# A nanobody against the β-sheet face of a bacterial helicase

An arginine projects from a β-strand of this bacterial helicase, offering a binder both a positive charge and a long aliphatic stem. Around it lie acidic, polar and hydrophobic side chains, bordered by loops.

Target, possibly a single domain of the helicase: MPKLNTFDVVIRTGARGPGAAPKWSINGFVVDFEQSKGGTGPGETFEGTANPGSFPHTLLIRGPESGAWDIEEARITYFTQGDQPYAVRLGAVTLDADADLNIWYERPQKVFDV

Starting nanobody: QVQLQESGGGLVQAGGSLRLSCAASGSISGNYIMTWYRQAPGKQREWVATMNRGGDASYASSVEGRFTLSRDNAKNTVYLQMNSLKPEDTAVYYCNLEAGFDEYWGQGTQVTVSS

Modelled complex:
Amino acid sequence: MPKLNTFDVVIRTGARGPGAAPKWSINGFVVDFEQSKGGTGPGETFEGTANPGSFPHTLLIRGPESGAWDIEEARITYFTQGDQPYAVRLGAVTLDADADLNIWYERPQKVFDV
Amino acid sequence: QVQLQESGGGLVQAGGSLRLSCAASGSISGNYIMTWYRQAPGKQREWVATMNRGGDASYASSVEGRFTLSRDNAKNTVYLQMNSLKPEDTAVYYCNLEAGFDEYWGQGTQVTVSS
Repeated sequence: MPKLNTFDVVIRTGARGPGAAPKWSINGFVVDFEQSKGGTGPGETFEGTANPGSFPHTLLIRGPESGAWDIEEARITYFTQGDQPYAVRLGAVTLDADADLNIWYERPQKVFDV
Repeated sequence: QVQLQESGGGLVQAGGSLRLSCAASGSISGNYIMTWYRQAPGKQREWVATMNRGGDASYASSVEGRFTLSRDNAKNTVYLQMNSLKPEDTAVYYCNLEAGFDEYWGQGTQVTVSS
């Protein structure tokens, strides 16, 4: 598992959203996004940067504490040590107090440009 | 629509320096990821450096320690300071900007390092 220096998210909210900036977690530790812009209300786009600087076993975007968060689309860009950054696109998913978004085990395998 | 303009390329002797600029015109909503790539004739395009949305930079091993990214948010411009240039740095340098879910490319600027 490579060391994850930073990651960025861009997340578009659909019909329902909490409004507040989401949290993320690494290996069970819940953290605020260090830098963020936008929001998670209906129709809004959230942008966030996180600096784990560590080796993920789990990496989650946390569901809101109450209500639903309809994610229409997300783009996560990973900045691992020693490699070109790469991005994944995730489709529609709904998060809530009992449902988080796993963004580590669902990322594609590293692909070398040749 | 966003348009990117690279500048600062040219001919330089080995060991010299150049500063490339990538200026974005038009409306940009939010923060952006900015990446420099380069491509020499007959070779595949190579990643050089990326500044994430938060302003943190990462570099390919071939340029780390010699190249430095910086950003001027007021001008929507990212700079690539290139020091200790080598002939193998000769290439067309392209900037790429990702804002929100949209991606933009510049047309490139030629850098030529003579031995």

All structures and binding effects described here are predicted by models, not observed in experiments. Numbering runs sequentially along each chain, without an antibody scheme. Substitutions always belong to the binder, and each mutant is built from and compared with the template, the best design so far.

## CDR2 and the aromatic residue of CDR3

The first mutant is G54L + F101L. The backbone of G54 hydrogen-bonds to target Q35 and T49, while F101 lies against target V10, I11, R12, E73, A74 and R75. The mutant ranks lower. L54 rests on Q35 and T49, and L101 keeps V10, R12 and E73 and adds a backbone bond to target R89. Hydrogen bonds from binder N31, N52 and R53 disappear, so either leucine may disturb the wider fit.

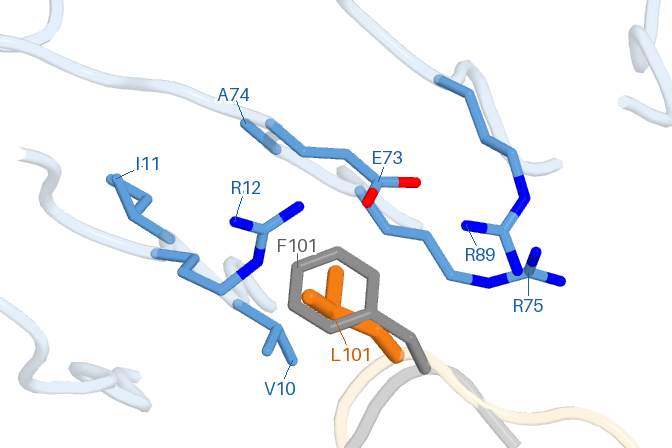
F101L among target V10, I11, R12, E73, A74, R75 and R89, with the old side chain gray, the new one orange and the target blue. Only one of the repeated predictions is pictured each time, with dashes for its possible hydrogen bonds; the text counts only contacts that most of the models share.

D56Q replaces a CDR2 aspartate that only grazes target T6, T49 and N51. It is predicted to be helpful and enters the template. Q56 hydrogen-bonds to N51, probably because the longer, neutral amide reaches a partner that aspartate could not.

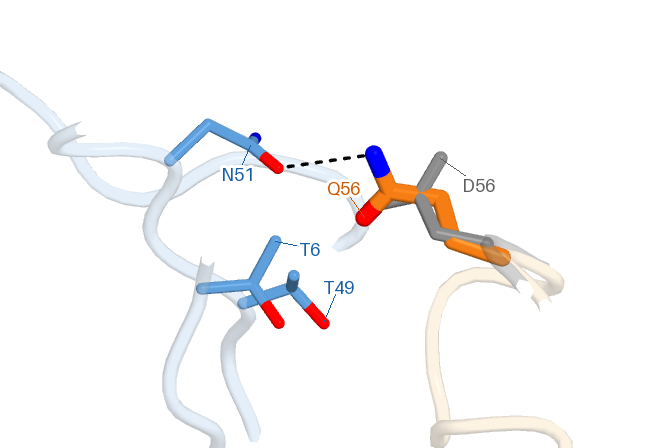
D56Q beside target T6, T49 and N51.

In N31S + R53K, the CDR1 asparagine being replaced bonds to target Q35, K37 and E47. R53 touches target D8 and V10 and bonds to D8 through its backbone. This pair ranks far lower. S31 merely brushes K37 and E47, while K53 keeps D8, leaves V10 and forms a salt bridge with E47. A new ion pair evidently does not guarantee a better design.

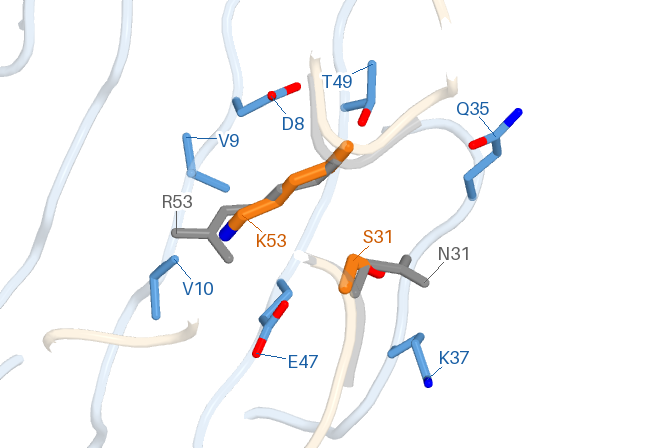
R53K and N31S near target D8, V10, Q35, K37 and E47.

F101Y adds a hydroxyl to the ring that spans target V10–R12 and E73–R75. The change is predicted to be very harmful, and the binder can no longer be placed reliably. The site may lack either room or a hydrogen-bond partner for the extra oxygen.

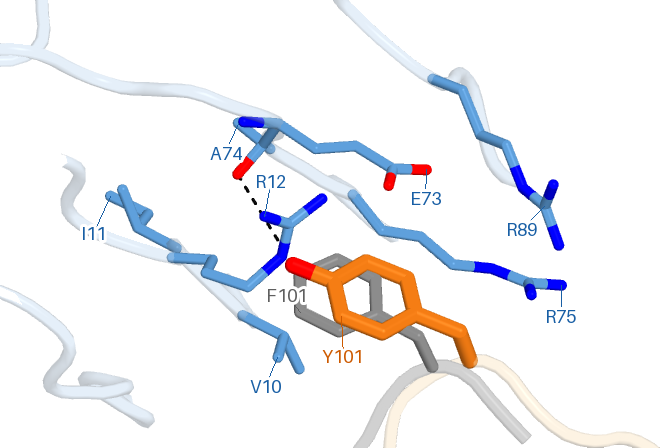
F101Y with target V10–R12, E73–R75 and R89.

S58R + F101E puts charges in place of the same ring and of a serine that skims target F79 and P85. The mutant ranks much lower, with no dependable binding arrangement. Glutamate would bring little nonpolar surface and sit near target E73, although R58 may share the blame.

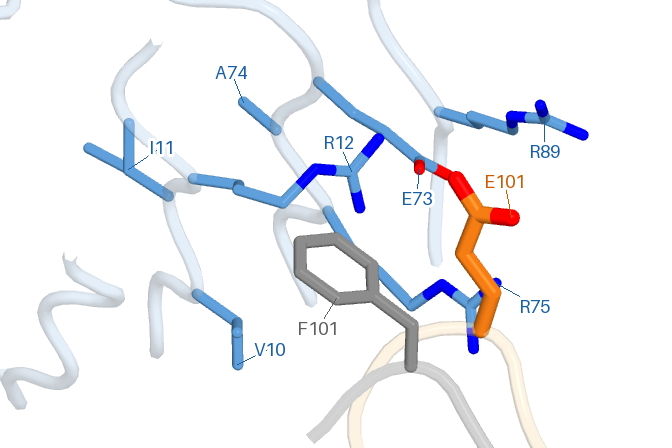
F101E, laid onto the template's pose, with target V10–R12, E73–R75 and R89.

## CDR1 and its neighbors

N31S alone tests the asparagine's bonds to target Q35, K37 and E47. It is predicted to be harmless but no improvement, and N31 stays. Serine bonds to E47 through both backbone and side chain, which apparently suffices. The earlier drop with N31S + R53K therefore points to the lysine or to the combination.

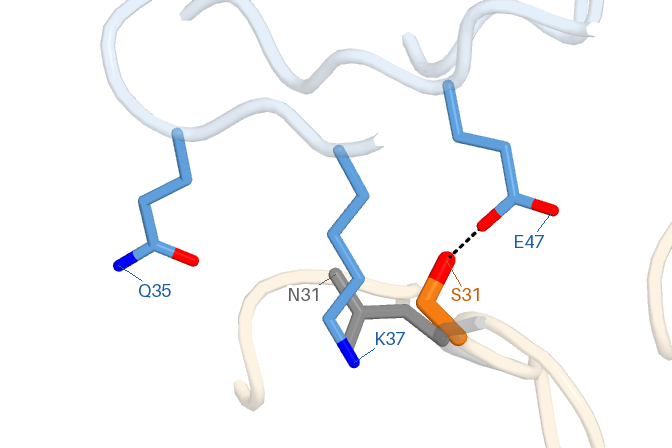
N31S beside target Q35, K37 and E47.

I33F + R53H changes the isoleucine resting on target T77 and the arginine over target D8 and V10. The result ranks far lower. F33 reaches target F79 and P85 as well as T77, but H53 scarcely meets D8, the binder shifts, and its N31 leaves target K37. The new contacts seem to come at the cost of the original seating.

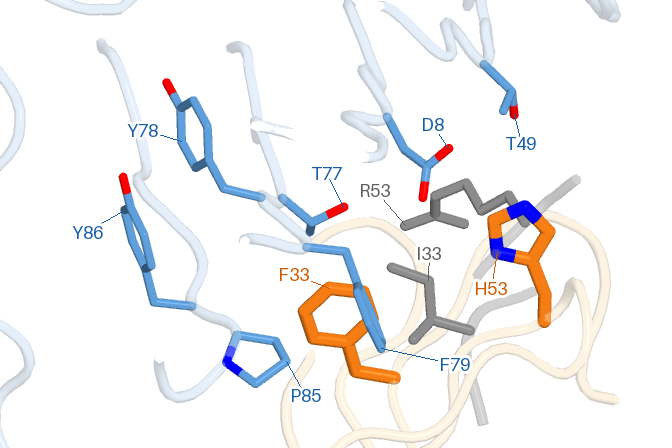
I33F and R53H near target D8, T49, T77, F79 and P85.

G30F + N52D alters a glycine at the fringe of target K37 and E47, and an asparagine that bonds to target T6 and touches F79. Together they are predicted to be harmful. F30 finds almost nothing to touch. D52 keeps the asparagine's contacts but places a negative charge near target D8, a plausible source of repulsion.

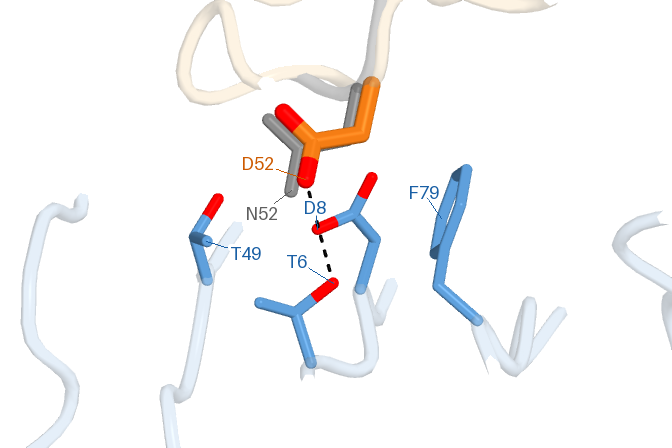
N52D with target T6, D8, T49 and F79.

## The CDR3 patch and the strands beside it

F101Y + D102T combines a change to the ring over target V10–R12 and E73–R75 with one at an aspartate that has no stable partner. The mutant ranks much lower, and its placement is uncertain. Threonine does not rescue the tyrosine, which was already damaging alone.

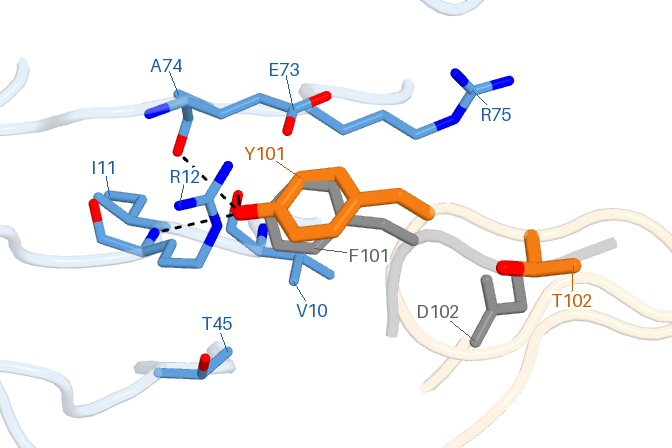
F101Y and D102T near target V10–R12, T45 and E73–R75.

G54Y + F101N enlarges the glycine whose backbone bonds to target T49 and puts a small amide in place of the F101 ring. This is predicted to be very harmful, with no trustworthy model of the complex. Crowding at 54 and lost packing at 101 are both possible causes.

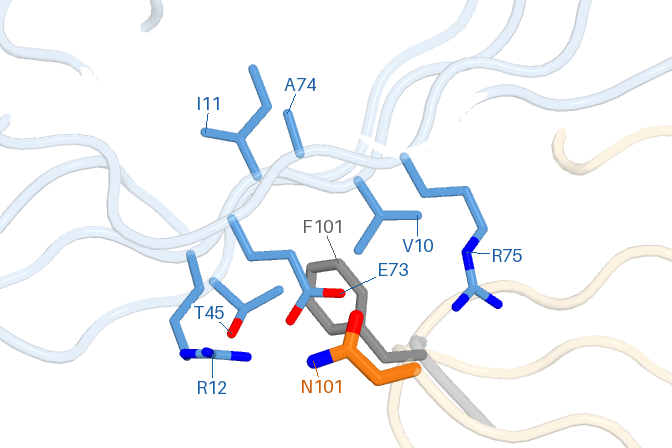
F101N, laid onto the template's pose, with target V10–R12, T45 and E73–R75.

G30N + F101M changes the glycine that skirts target K37 and E47, and again replaces the ring, this time with a flexible hydrophobic chain. It ranks far below the template. N30 has no lasting contact, and binder N31 loses bonds to K37 and E47. M101 covers target V10, I11, E73 and A74 but misses R12 and R75, suggesting that hydrophobicity cannot stand in for a broad, flat ring.

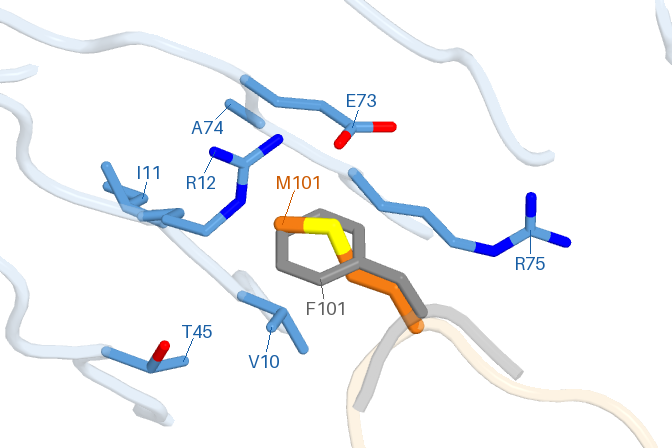
F101M with target V10–R12, T45 and E73–R75.

G54A + G100L gives side chains to two glycines. G54 bonds to target T49 through its backbone, and G100 lies just within reach of target V10, E47 and R75. The mutant ranks higher and becomes the template. A54 rests on T49, and L100 fills space against target V10, T45 and E47. Binder N31 trades K37 for a further bond to E47, and F101 leaves target A74. Added packing and stiffer loops could explain the gain, but neither substitution is tested alone.

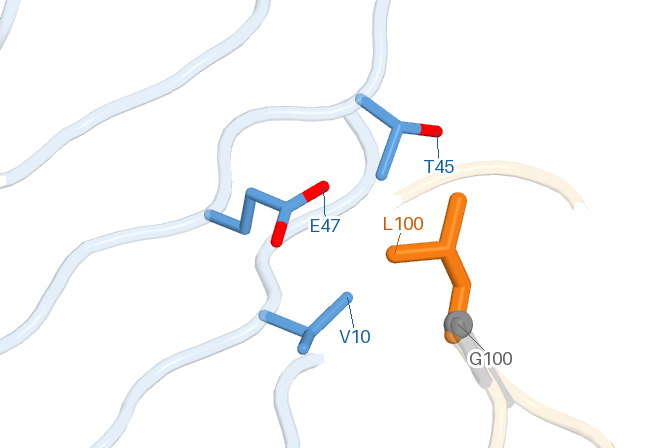
G100L beside target V10, T45 and E47.

T50S + L100F trims the threonine lying on target F79 and P85 and enlarges the new leucine at target V10, T45 and E47. The pair is predicted to be strongly harmful and yields no convincing complex. The missing methyl may loosen one patch, or the ring may overfill the other.

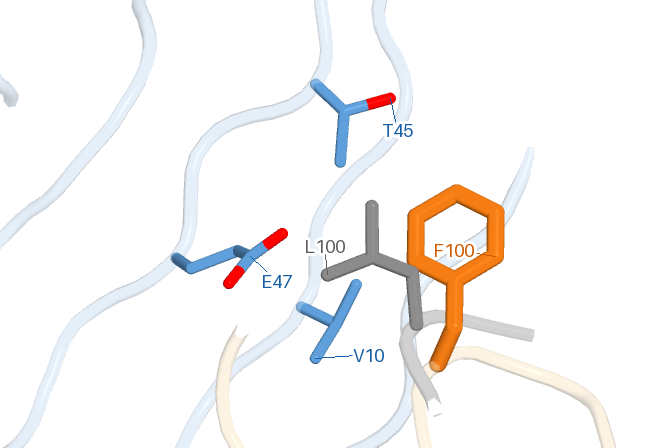
L100F with target V10, T45 and E47.

## The surface around target D8 and F79

T50K + N52D introduces charges where T50 meets target F79 and P85 and N52 meets target D8 and F79. It ranks far lower, and the binder's position is unresolved. Both changes look poorly matched: lysine faces a nonpolar patch, and aspartate faces another aspartate.

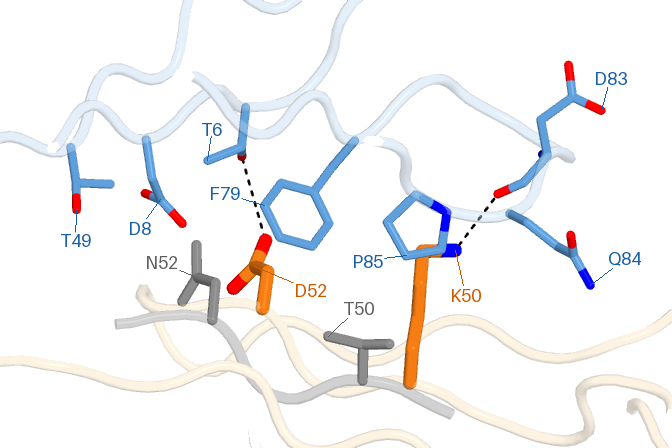
N52D and T50K near target T6, D8, F79 and P85.

N52E alone replaces the amide touching target D8 and F79 with a longer acid. Much lower is its rank too. E52 keeps only F79, and binder Q56 loses its bond to target N51. Binder R53 exchanges its backbone bond to D8 for a salt bridge and approaches the like-charged target R75. As with aspartate, repulsion from D8 is a likely cause, here apparently rearranging CDR2.

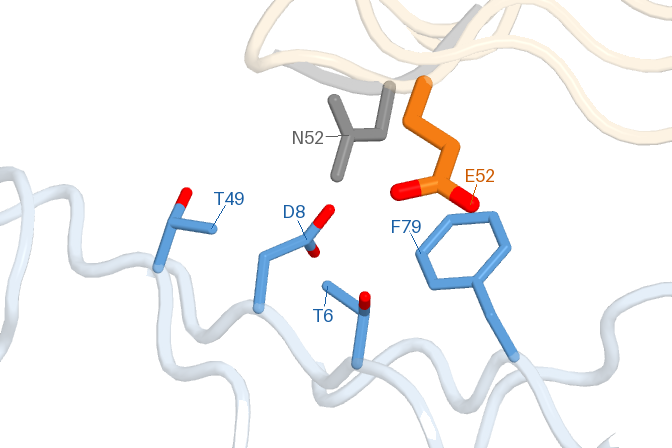
N52E with target T6, D8, T49 and F79.

I33Y + F101N replaces the isoleucine on target T77 and the ring now contacting target V10, R12, E73 and R75. The combination is predicted to be very harmful, leaving the docking in doubt. Loss of the ring may be enough to explain this, so little can be concluded about Y33.

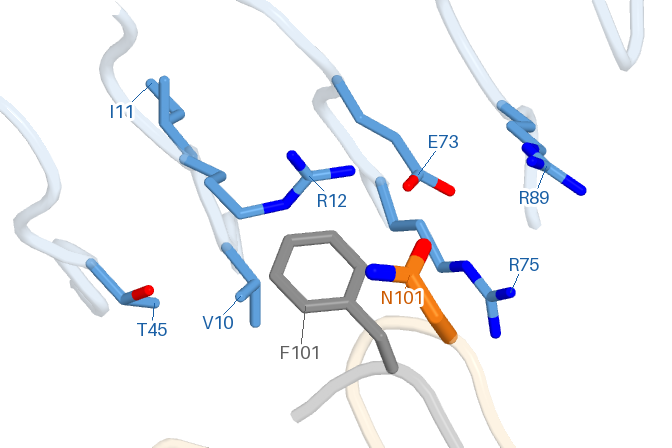
F101N, laid onto the template's pose, with target V10–R12, T45, E73, R75 and R89.

N31T + R53L changes the asparagine bonded to target E47 and the arginine that touches target D8 and V10. This mutant ranks higher, and both substitutions are carried forward. T31 preserves the bonds to E47, and L53 keeps the backbone bond and packing with D8. Binder I33 now reaches D8, while F101 regains target I11 and A74. Position 53 thus needs no positive charge. The improvement may reflect better overall seating, though the contacts do not fully explain why leucine fares so differently from lysine.

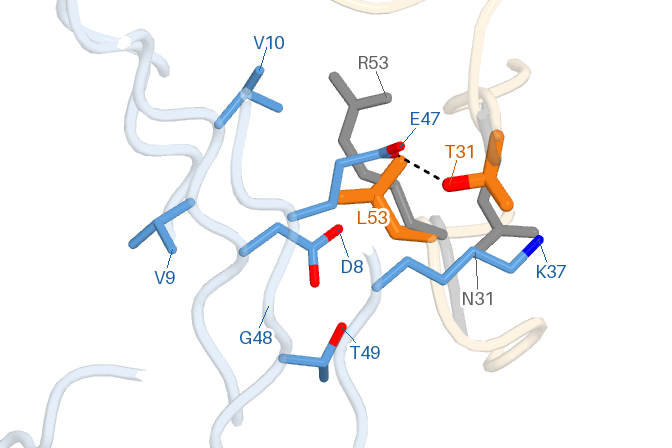
R53L and N31T near target D8, V10, K37, E47 and T49.

## Around target R75

F101L, now alone, replaces a ring that covers target V10–R12, E73–R75 and R89. It is predicted to be harmful, and F101 stays. Leucine retains V10, R12, E73 and the backbone bond to R89, but gives up I11, A74 and R75. It is probably too small to span both strands as fully.

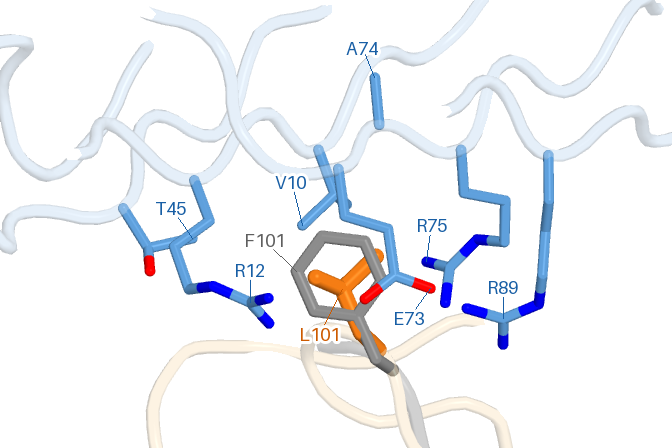
F101L with target V10, R12, E73–R75 and R89.

E98Q neutralizes the CDR3 glutamate that lies against target R75 and forms a salt bridge with it. The mutant ranks about level with the template, which keeps E98. Q98 hardly contacts R75, so the bridge seems to contribute little, perhaps because water competes for both charges.

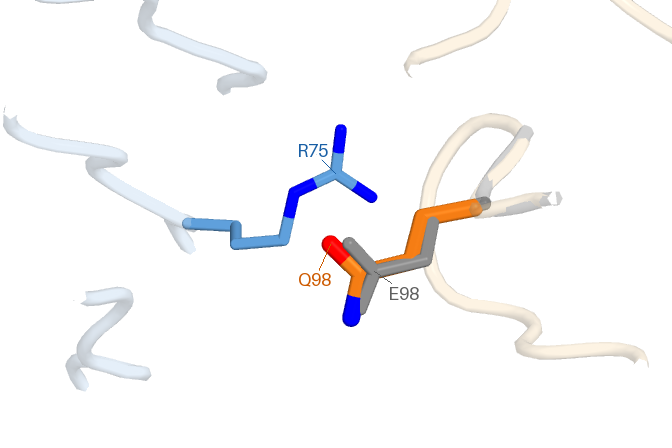
E98Q beside target R75.

## What the target asks of a binder

The best design carries N31T + R53L + G54A + D56Q + G100L. It ranks far higher than the starting nanobody, and its interface is predicted with confidence.

Final nanobody: QVQLQESGGGLVQAGGSLRLSCAASGSISGTYIMTWYRQAPGKQREWVATMNLAGQASYASSVEGRFTLSRDNAKNTVYLQMNSLKPEDTAVYYCNLEALFDEYWGQGTQVTVSS

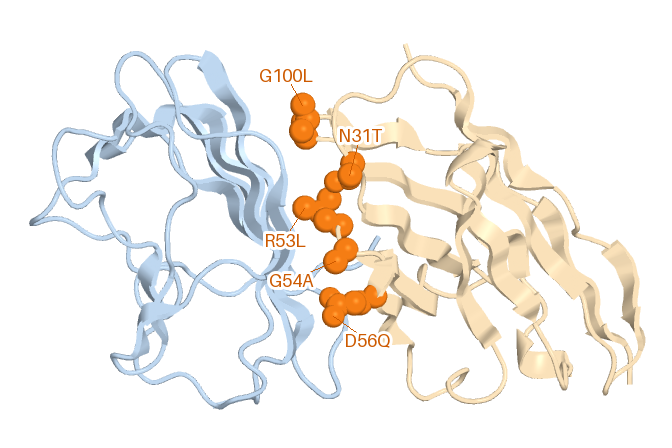
The final complex, with the target pale blue, the binder pale orange and side chains that differ from the start as orange spheres.

Above all, the predictions favor phenylalanine at binder position 101, spread across target V10–R12 and E73–R75. Every mutant that replaces it ranks lower, including those with only tyrosine or leucine substituted. Beside it they favor leucine at 100, introduced together with alanine at 54 against target T49.

In CDR2, the predictions favor neutral residues: asparagine at 52 next to target D8, leucine at 53 with its backbone bonded to D8, and glutamine at 56 reaching target N51. Binder position 31 suits a small polar side chain that bonds to target E47. Binder I33, T50 and framework W47 complete the contact along target T77, F79 and D83–P85, although none is tested alone.

The changes to avoid are acids at 52 and any replacement of F101. Aromatic residues at 33, 54 and 100 are suspect, but appear only in double mutants. Salt bridges seem to matter less on this surface than well-fitted side chains and neutral hydrogen bonds.